The target is mouse group 10 secretory phospholipase A2: GLLELAGTLDCVGPRSPMAYMNYGCYCGLGGHGEPRDAIDWCCYHHDCCYSRAQDAGCSPKLDRYPWKCMDHHILCGPAENKCQELLCRCDEELAYCLAGTEYHLKYLFFPSILCEKDSPKCN

The starting binder is a nanobody, numbered sequentially along its chain: QLQLVESGGGLVQAGGSMRLSCAASGSIIGYIYGWHRQAPGKQRELVAAITGDLTAYDDSVKGRFTISRDNTKNTVYLQMNSLKVEDTAVYYCARQLRGRLDAPTYWGQGTQVTVSS

Computed backbone of the complex, before any changes:
Amino acid sequence: GLLELAGTLDCVGPRSPMAYMNYGCYCGLGGHGEPRDAIDWCCYHHDCCYSRAQDAGCSPKLDRYPWKCMDHHILCGPAENKCQELLCRCDEELAYCLAGTEYHLKYLFFPSILCEKDSPKCN
Amino acid sequence: QLQLVESGGGLVQAGGSMRLSCAASGSIIGYIYGWHRQAPGKQRELVAAITGDLTAYDDSVKGRFTISRDNTKNTVYLQMNSLKVEDTAVYYCARQLRGRLDAPTYWGQGTQVTVSS
């Protein structure tokens, strides 16, 4: 769920999870168009990961999953079902993707009208 | 209806200080607020943002400007120190719902800041 998403991002860093709220075309709820930068691409791929989990019958925003933070690393599990495993892997992948990025303040508050109507294909 | 009212602008000498206020007609909790500025002939640019306890600043103002908020007064502030002539602009307060990319941005009317040498 969104609680675990915030926790896993906070575990790895380098920034508070709130730095990615309302960023670019994909960092936040909703989203469309061409991702603006490396952070936005991380968020785009995460949205694709959540979409695959939804297709498998999971609820990415609501489903809880077990995990731990150990020395800025995410340890997923022990999972009791496939959704817990899938969702933790989605959030883990995002956290590590974001860790290698440069932050561009111009993409915070990015106007959604500047995001193209068409999105890249997830698969 | 949400209203955002900026105040505190005016004329100041270079090296001086000024504090801008953005008073909201409702709660500021759960939103991201930003101070934007627009110099003549330039595009509006974000200079500082606040959500919860998180703050972010443009490099051109880092160390000189401080964004803050008072939840009990529903007010967001921009403390501007060591002002430069290039800080001259209309300053706008903006609000967006935190976490929703498709949410509208609400703007205040703007307040003029003029820095004289």
């Amino acid at each position: 769920g969104l609680l675990e998403l915030a926790g896993t991002l906070d575990c790895v860093g380098p920034r508070s999870p709130m730095a990615y709220m309302n960023y670019g075309c994909y960092c936040g709820l909703g989203g469309h168009g061409e991702p603006r930068d490396a952070i936005d691409w991380c968020c785009y791929h995460h949205d694709c990961c959540y979409s695959r989990a939804q297709d498998a019958g999971c609820s990415p925003k609501l489903d809880r999953y077990p995990w731990k933070c150990m020395d800025h690393h995410i340890l997923c599990g022990p999972a009791e079902n496939k959704c817990q495993e899938l969702l933790c892997r989605c959030d883990e992948e995002l956290a590590y993707c974001l860790a290698g990025t440069e932050y561009h303040l111009k993409y915070l508050f990015f106007p959604s009208i500047l995001c193209e109507k068409d999105s890249p294909k997830c698969n | 209806q949400l209203q955002l009212v900026e105040s505190g602008g005016g004329l100041v000498q270079a090296g001086g200080s000024m504090r801008l206020s953005c008073a909201a007609s409702g709660s500021i909790i759960g939103y991201i607020y930003g101070w934007h500025r627009q110099a003549p002939g330039k595009q509006r640019e974000l200079v500082a943002a606040i959500t919860g306890d998180l703050t972010a600043y443009d490099d051109s103002v880092k160390g000189r400007f401080t964004i803050s908020r008072d939840n009990t007064k529903n007010t967001v502030y921009l403390q501007m120190n060591s002002l430069k002539v290039e800080d001259t602009a209309v300053y706008y307060c903006a609000r967006q719902l935190r976490g929703r990319l498709d949410a509208p941005t609400y703007w205040g009317q703007g307040t003029q800041v003029t820095v004289s040498s």

Every structure and every effect on binding described here comes from computation rather than experiment.

## Round 1: G99V

The first mutation puts valine in place of G99 in the binder's CDR3, a glycine whose backbone hydrogen-bonds to target N22 and to the backbone of target L29. The variant comes out far behind the starting design in the prediction, so the start remains the reference. The model cannot place it reliably on the target. A backbone held this close probably leaves little room for a side chain.

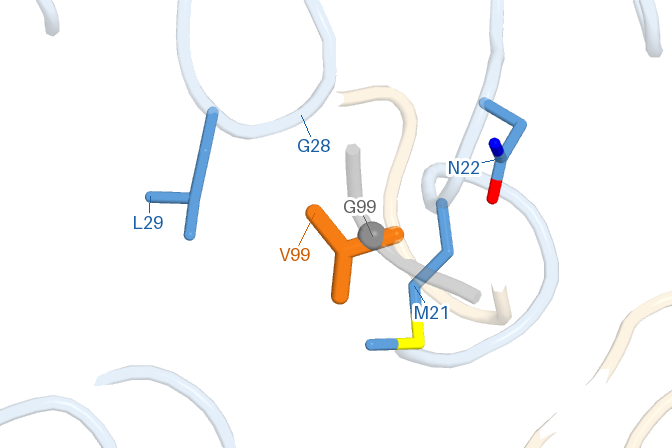
G99V laid onto the reference pose, with the old residue in gray, the new one in orange and target M21, N22, G28 and L29 in blue. The close-ups each come from a single predicted structure, whose polar contacts are dashed; the text counts only contacts that most of the models share.

## Round 2: T105I

Binder T105, late in CDR3, has no lasting contact with the target. With isoleucine there, the design is more likely to bind, by the model, and becomes the reference. I105 rests against target F109 and P111. Trading a hydroxyl for hydrocarbon plausibly extends the interface over these nonpolar rings.

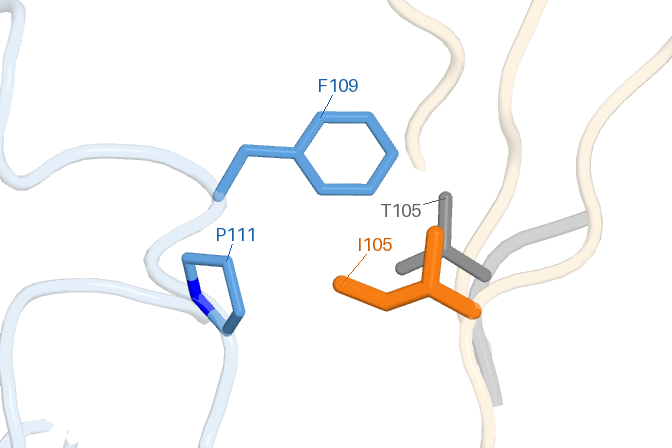
T105I beside target F109 and P111.

## Round 3: R98V

Valine replaces R98, a CDR3 arginine that lies against target M18 and M21. The prediction puts the variant ahead, and the mutation is carried forward. V98 keeps only the contact with M21. A compact nonpolar group may suit this methionine surface better than a long, charged one, even though it covers less of it.

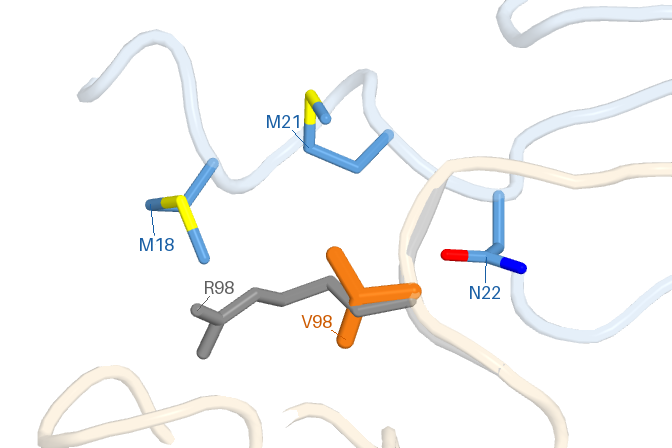
R98V with target M18, M21 and N22.

## Round 4: L101A

Binder L101 in CDR3 nestles against target N22 and the loop from Y26 to L29, with a main-chain hydrogen bond to L29. Cutting it to alanine leaves the design much less likely to bind, by the model, and leucine stays. No dependable binding arrangement emerges. Alanine has the same backbone groups, so the likely loss is the side-chain bulk that seats CDR3 against this loop.

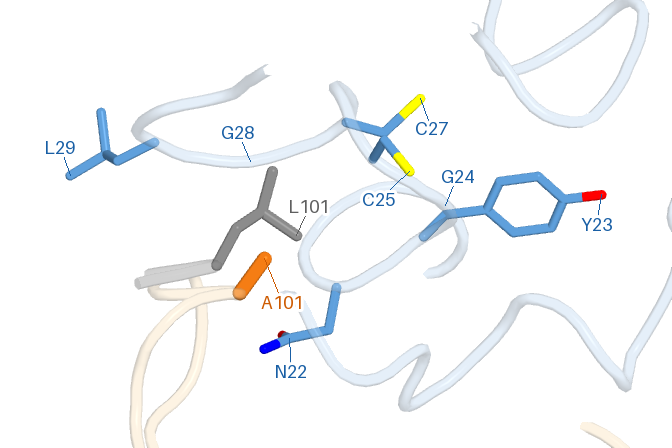
L101A among target N22, Y23, G24, C25, C27, G28 and L29.

## Round 5: T51Y and Q96Y

Two tyrosines enter the binder together. One replaces T51 in CDR2, which touches target M18, and the other replaces Q96 in CDR3, which hydrogen-bonds to target N22 and leans on F109. The pair falls far behind in the prediction and is dropped. Its position on the target is uncertain. Either ring could crowd the interface, and losing the glutamine's hydrogen bond could also matter, but these effects cannot be separated.

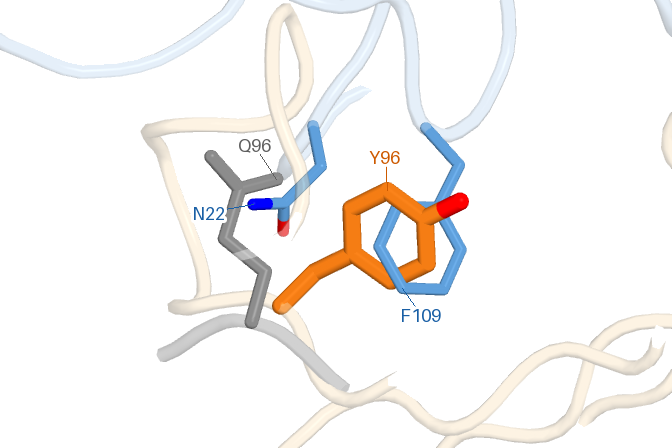
Q96Y laid onto the reference pose, near target N22 and F109.

## Round 6: D102L

D102 in the binder's CDR3 only grazes target L29 and G30. By the model, a leucine here makes binding far less likely, and the reference is unchanged. The variant has no well-defined placement, which the aspartate's faint contacts do not explain. Perhaps a small polar residue helps CDR3 hold its shape.

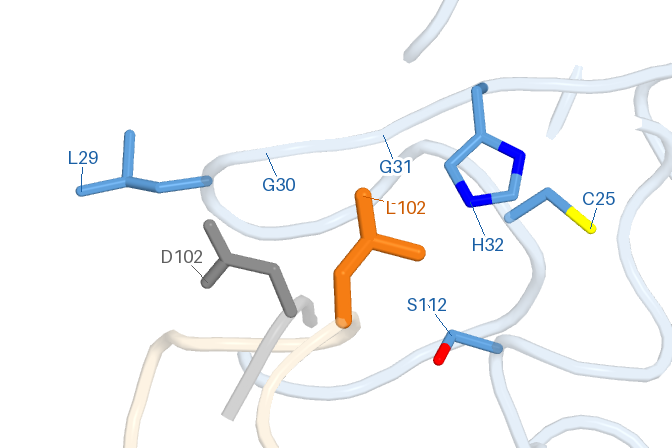
D102L laid onto the reference pose, with target C25, L29, G30, G31, H32 and S112.

## Round 7: I105Y

Tyrosine takes the place of binder I105, which sits on target F109 and P111. The result trails the reference by a wide margin in the prediction, so isoleucine is kept. The model finds no convincing complex. Although aromatic rings often pair well with phenylalanine and proline, this one may be too long, or too polar at its tip, for the space.

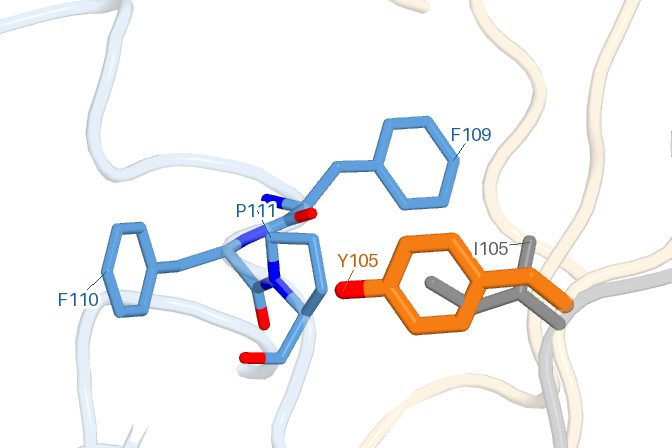
I105Y next to target F109, F110 and P111.

## Round 8: A56L and G99Y

This round changes A56 in CDR2, which brushes target L105 and L108, along with binder G99, whose backbone in the current reference hydrogen-bonds to target M21, N22 and L29. The double mutant comes out far behind in the prediction and is set aside. It yields no trustworthy contacts. Given round 1, crowding at position 99 is the likelier cause, though this pairing cannot reveal what A56L does alone.

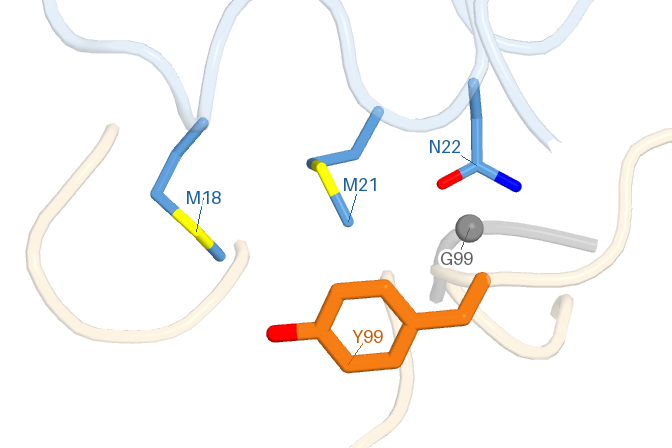
G99Y laid onto the reference pose, beside target M18, M21 and N22.

## Round 9: A94Y

Binder A94, at the base of CDR3, lies against target F109. With tyrosine in its place, the model rates binding much less likely, and alanine is retained. No reliable structure of the complex results. If a methyl group already reaches F109, a whole ring would probably push the target away.

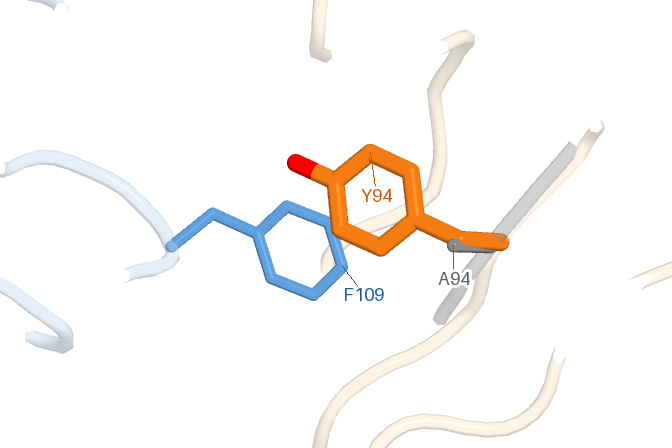
A94Y laid onto the reference pose, facing target F109.

## Round 10: L101M and D102N

Two CDR3 neighbors change together: L101, which fits against target N22 and Y26 through L29, and D102, which skims L29 and G30. The variant lands far behind in the prediction, and neither mutation is kept. The model cannot settle how it would bind. Flexible, unbranched methionine may fill the leucine's site poorly, or the aspartate's replacement may disturb CDR3. Both positions have proved sensitive alone, so either could be responsible.

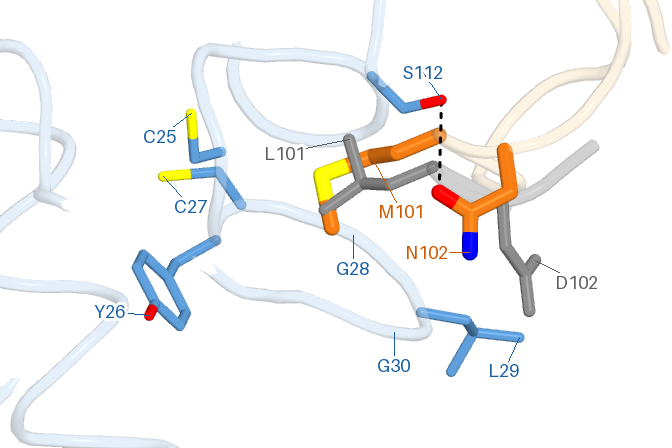
L101M and D102N with target C25 through G30 and S112.

## Round 11: V98I and R100Y

Binder V98, in contact with target M21, grows to isoleucine, while binder R100, in contact with target L29, becomes tyrosine. Together they come out ahead in the prediction and form the new reference. Each new side chain keeps the same partner, although binder G99 loses its main-chain hydrogen bond to M21. A better nonpolar match to methionine and leucine may outweigh that loss, but neither mutation can be credited alone.

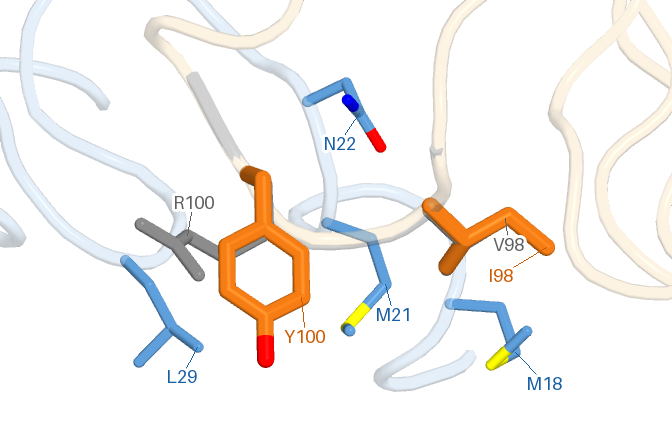
V98I and R100Y with target M18, M21, N22 and L29.

## Round 12: A56L and Y100F

Leucine again replaces binder A56, which lightly touches target L105 and L108, and binder Y100, which lies on target L29, loses its hydroxyl. This design is more likely to bind, by the model, and takes over as the reference. L56 now meets target Y103, F100 stays on L29, and binder G99 regains its hydrogen bond to M21. The gain could come from the leucine's contact with an aromatic ring, the less polar residue at 100 or the restored bond. The result also supports G99Y as the cause of the setback in round 8.

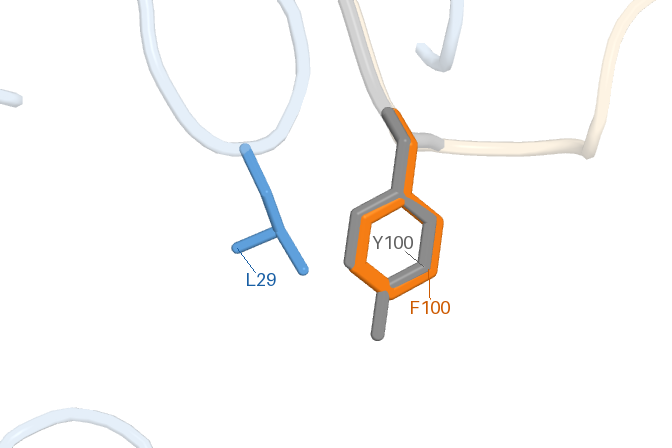
Y100F against target L29.

## Round 13: F100V and D102T

Valine replaces binder F100, the partner of target L29, and threonine replaces binder D102, now at the fringe of target G31, H32 and S112. The prediction is about level with the reference, which stays. V100 makes only glancing contact with target M21, N22 and L29, as T102 does with L29, G30 and S112. Neither the ring at 100 nor the charge at 102 appears essential, although one mutation could be offsetting the other.

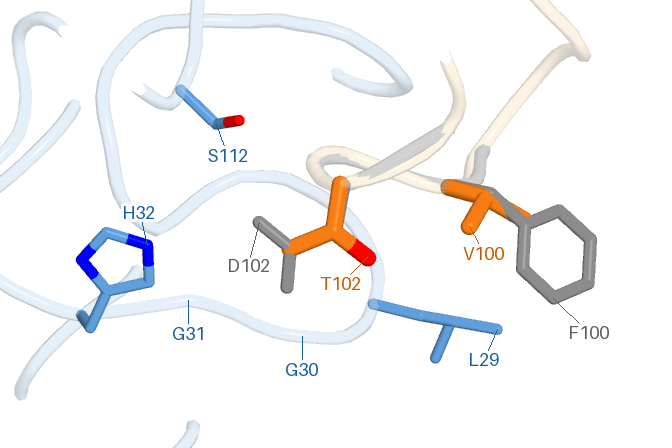
F100V and D102T with target L29, G30, G31, H32 and S112.

## Round 14: Y33H and D58E

Binder Y33 in CDR1 just reaches target F109, and binder D58 in CDR2 just reaches target L105. Changing them to histidine and glutamate leaves the design about as likely to bind, by the model, and the pair is not adopted. H33 remains a marginal contact, while the longer E58 settles against target L105. A charged side chain probably gains little from meeting a leucine.

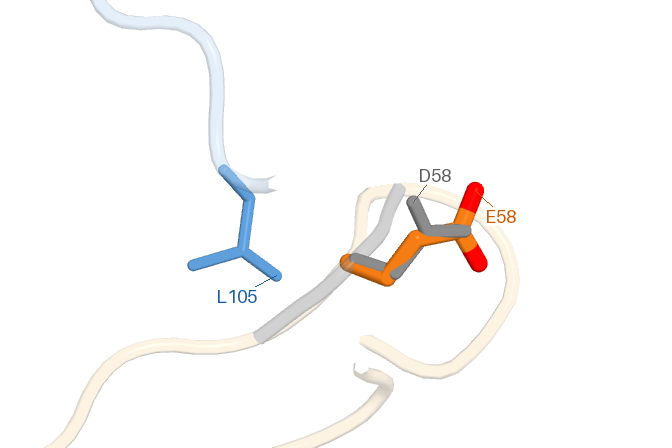
D58E beside target L105.

## Round 15: G99I

Isoleucine is placed at binder G99, whose backbone bonds to target M21, N22 and L29. The variant drops far behind in the prediction, and glycine remains. As with valine and tyrosine, the model offers no credible placement. This turn of CDR3 seems to need either the close approach or the unusual backbone angles that glycine allows.

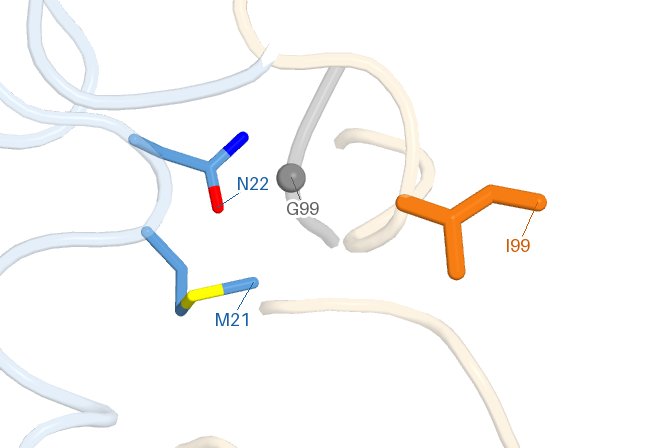
G99I laid onto the reference pose, near target M21 and N22.

## Round 16: L101I

Binder L101, set against target N22 and Y26 through L29, is exchanged for its isomer. The two designs come out roughly even in the prediction, so the reference keeps leucine. I101 preserves the main-chain bond to L29 and contacts target N22, C25 through G28, G30 and G31, while binder D102 gains a hydrogen bond to the backbone of G31. These shifts bring no clear predicted benefit, which suggests that either branched side chain fills the site adequately.

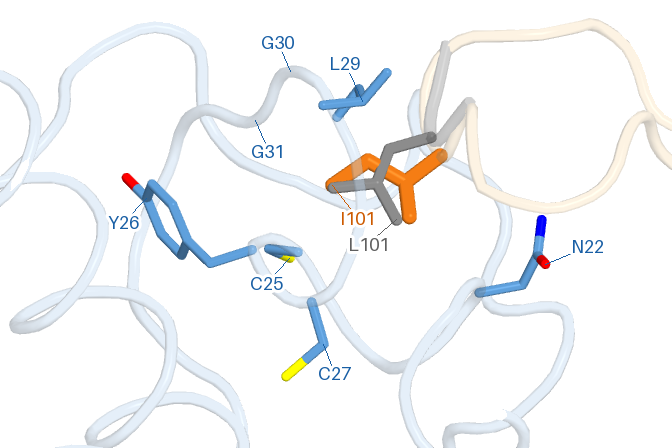
L101I among target N22, C25, Y26, C27, L29, G30 and G31.

## Round 17: R95Q

Glutamine replaces R95, a CDR3 arginine in faint contact with target F109. The modelled likelihood of binding hardly moves, and the reference stands. Q95 touches F109 just as lightly, so the positive charge probably contributes little here.

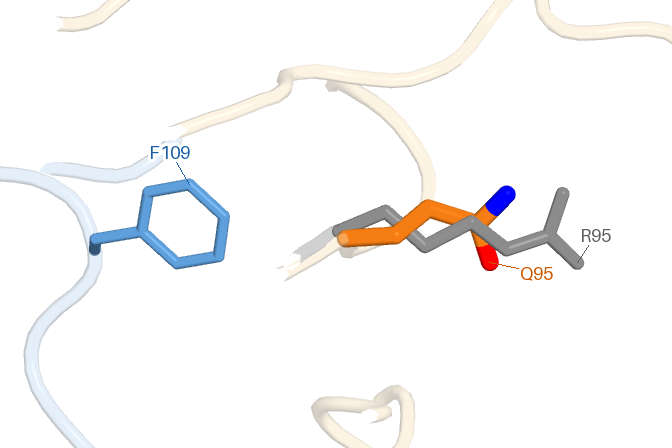
R95Q near target F109.

## What the target asks of a binder

The best design is the reference from round 12, which carries A56L, R98I, R100F and T105I and comes out far ahead of the start in the prediction, with a confidently modelled interface.

Its sequence is: QLQLVESGGGLVQAGGSMRLSCAASGSIIGYIYGWHRQAPGKQRELVAAITGDLTLYDDSVKGRFTISRDNTKNTVYLQMNSLKVEDTAVYYCARQLIGFLDAPIYWGQGTQVTVSS

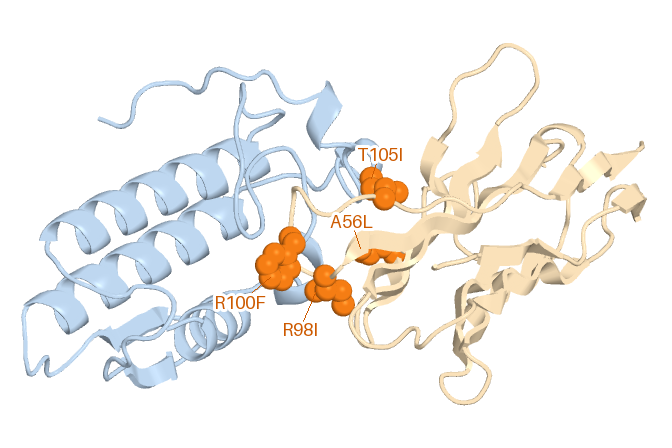
The final complex, with the target in pale blue, the binder in pale orange and the side chains that differ from the start as orange spheres.

The predictions favor a CDR3 that lies close along the target from M21 to L29. Binder Q96, L97 and G99 hydrogen-bond to target N22, while G99 and L101 pair with the target's main chain. Position 99 does best as glycine, and position 101 as a branched aliphatic residue, either leucine or isoleucine.

Around this core, the predictions favor nonpolar side chains of fitting size. Binder I98, T51 and L54 cover the target's helical patch around M18. Binder I32, H36, L46 and I105 gather around target F109, with I105 also reaching P111. Single mutations support isoleucine over threonine at 105 and a compact aliphatic residue over arginine at 98. Binder L56 on target Y103 and binder F100 on target L29 belong to the best design, but their support comes only from paired mutations.

The model disfavors bulky residues at binder position 99, alanine at 101, leucine at 102, and tyrosine at 94 or 105, as well as the pairs T51Y with Q96Y and L101M with D102N. The mutations tried at the peripheral positions 33, 58 and 95 make little difference. Added hydrophobic surface seems to help predicted binding only where there is room for it and the close backbone fit of CDR3 is preserved.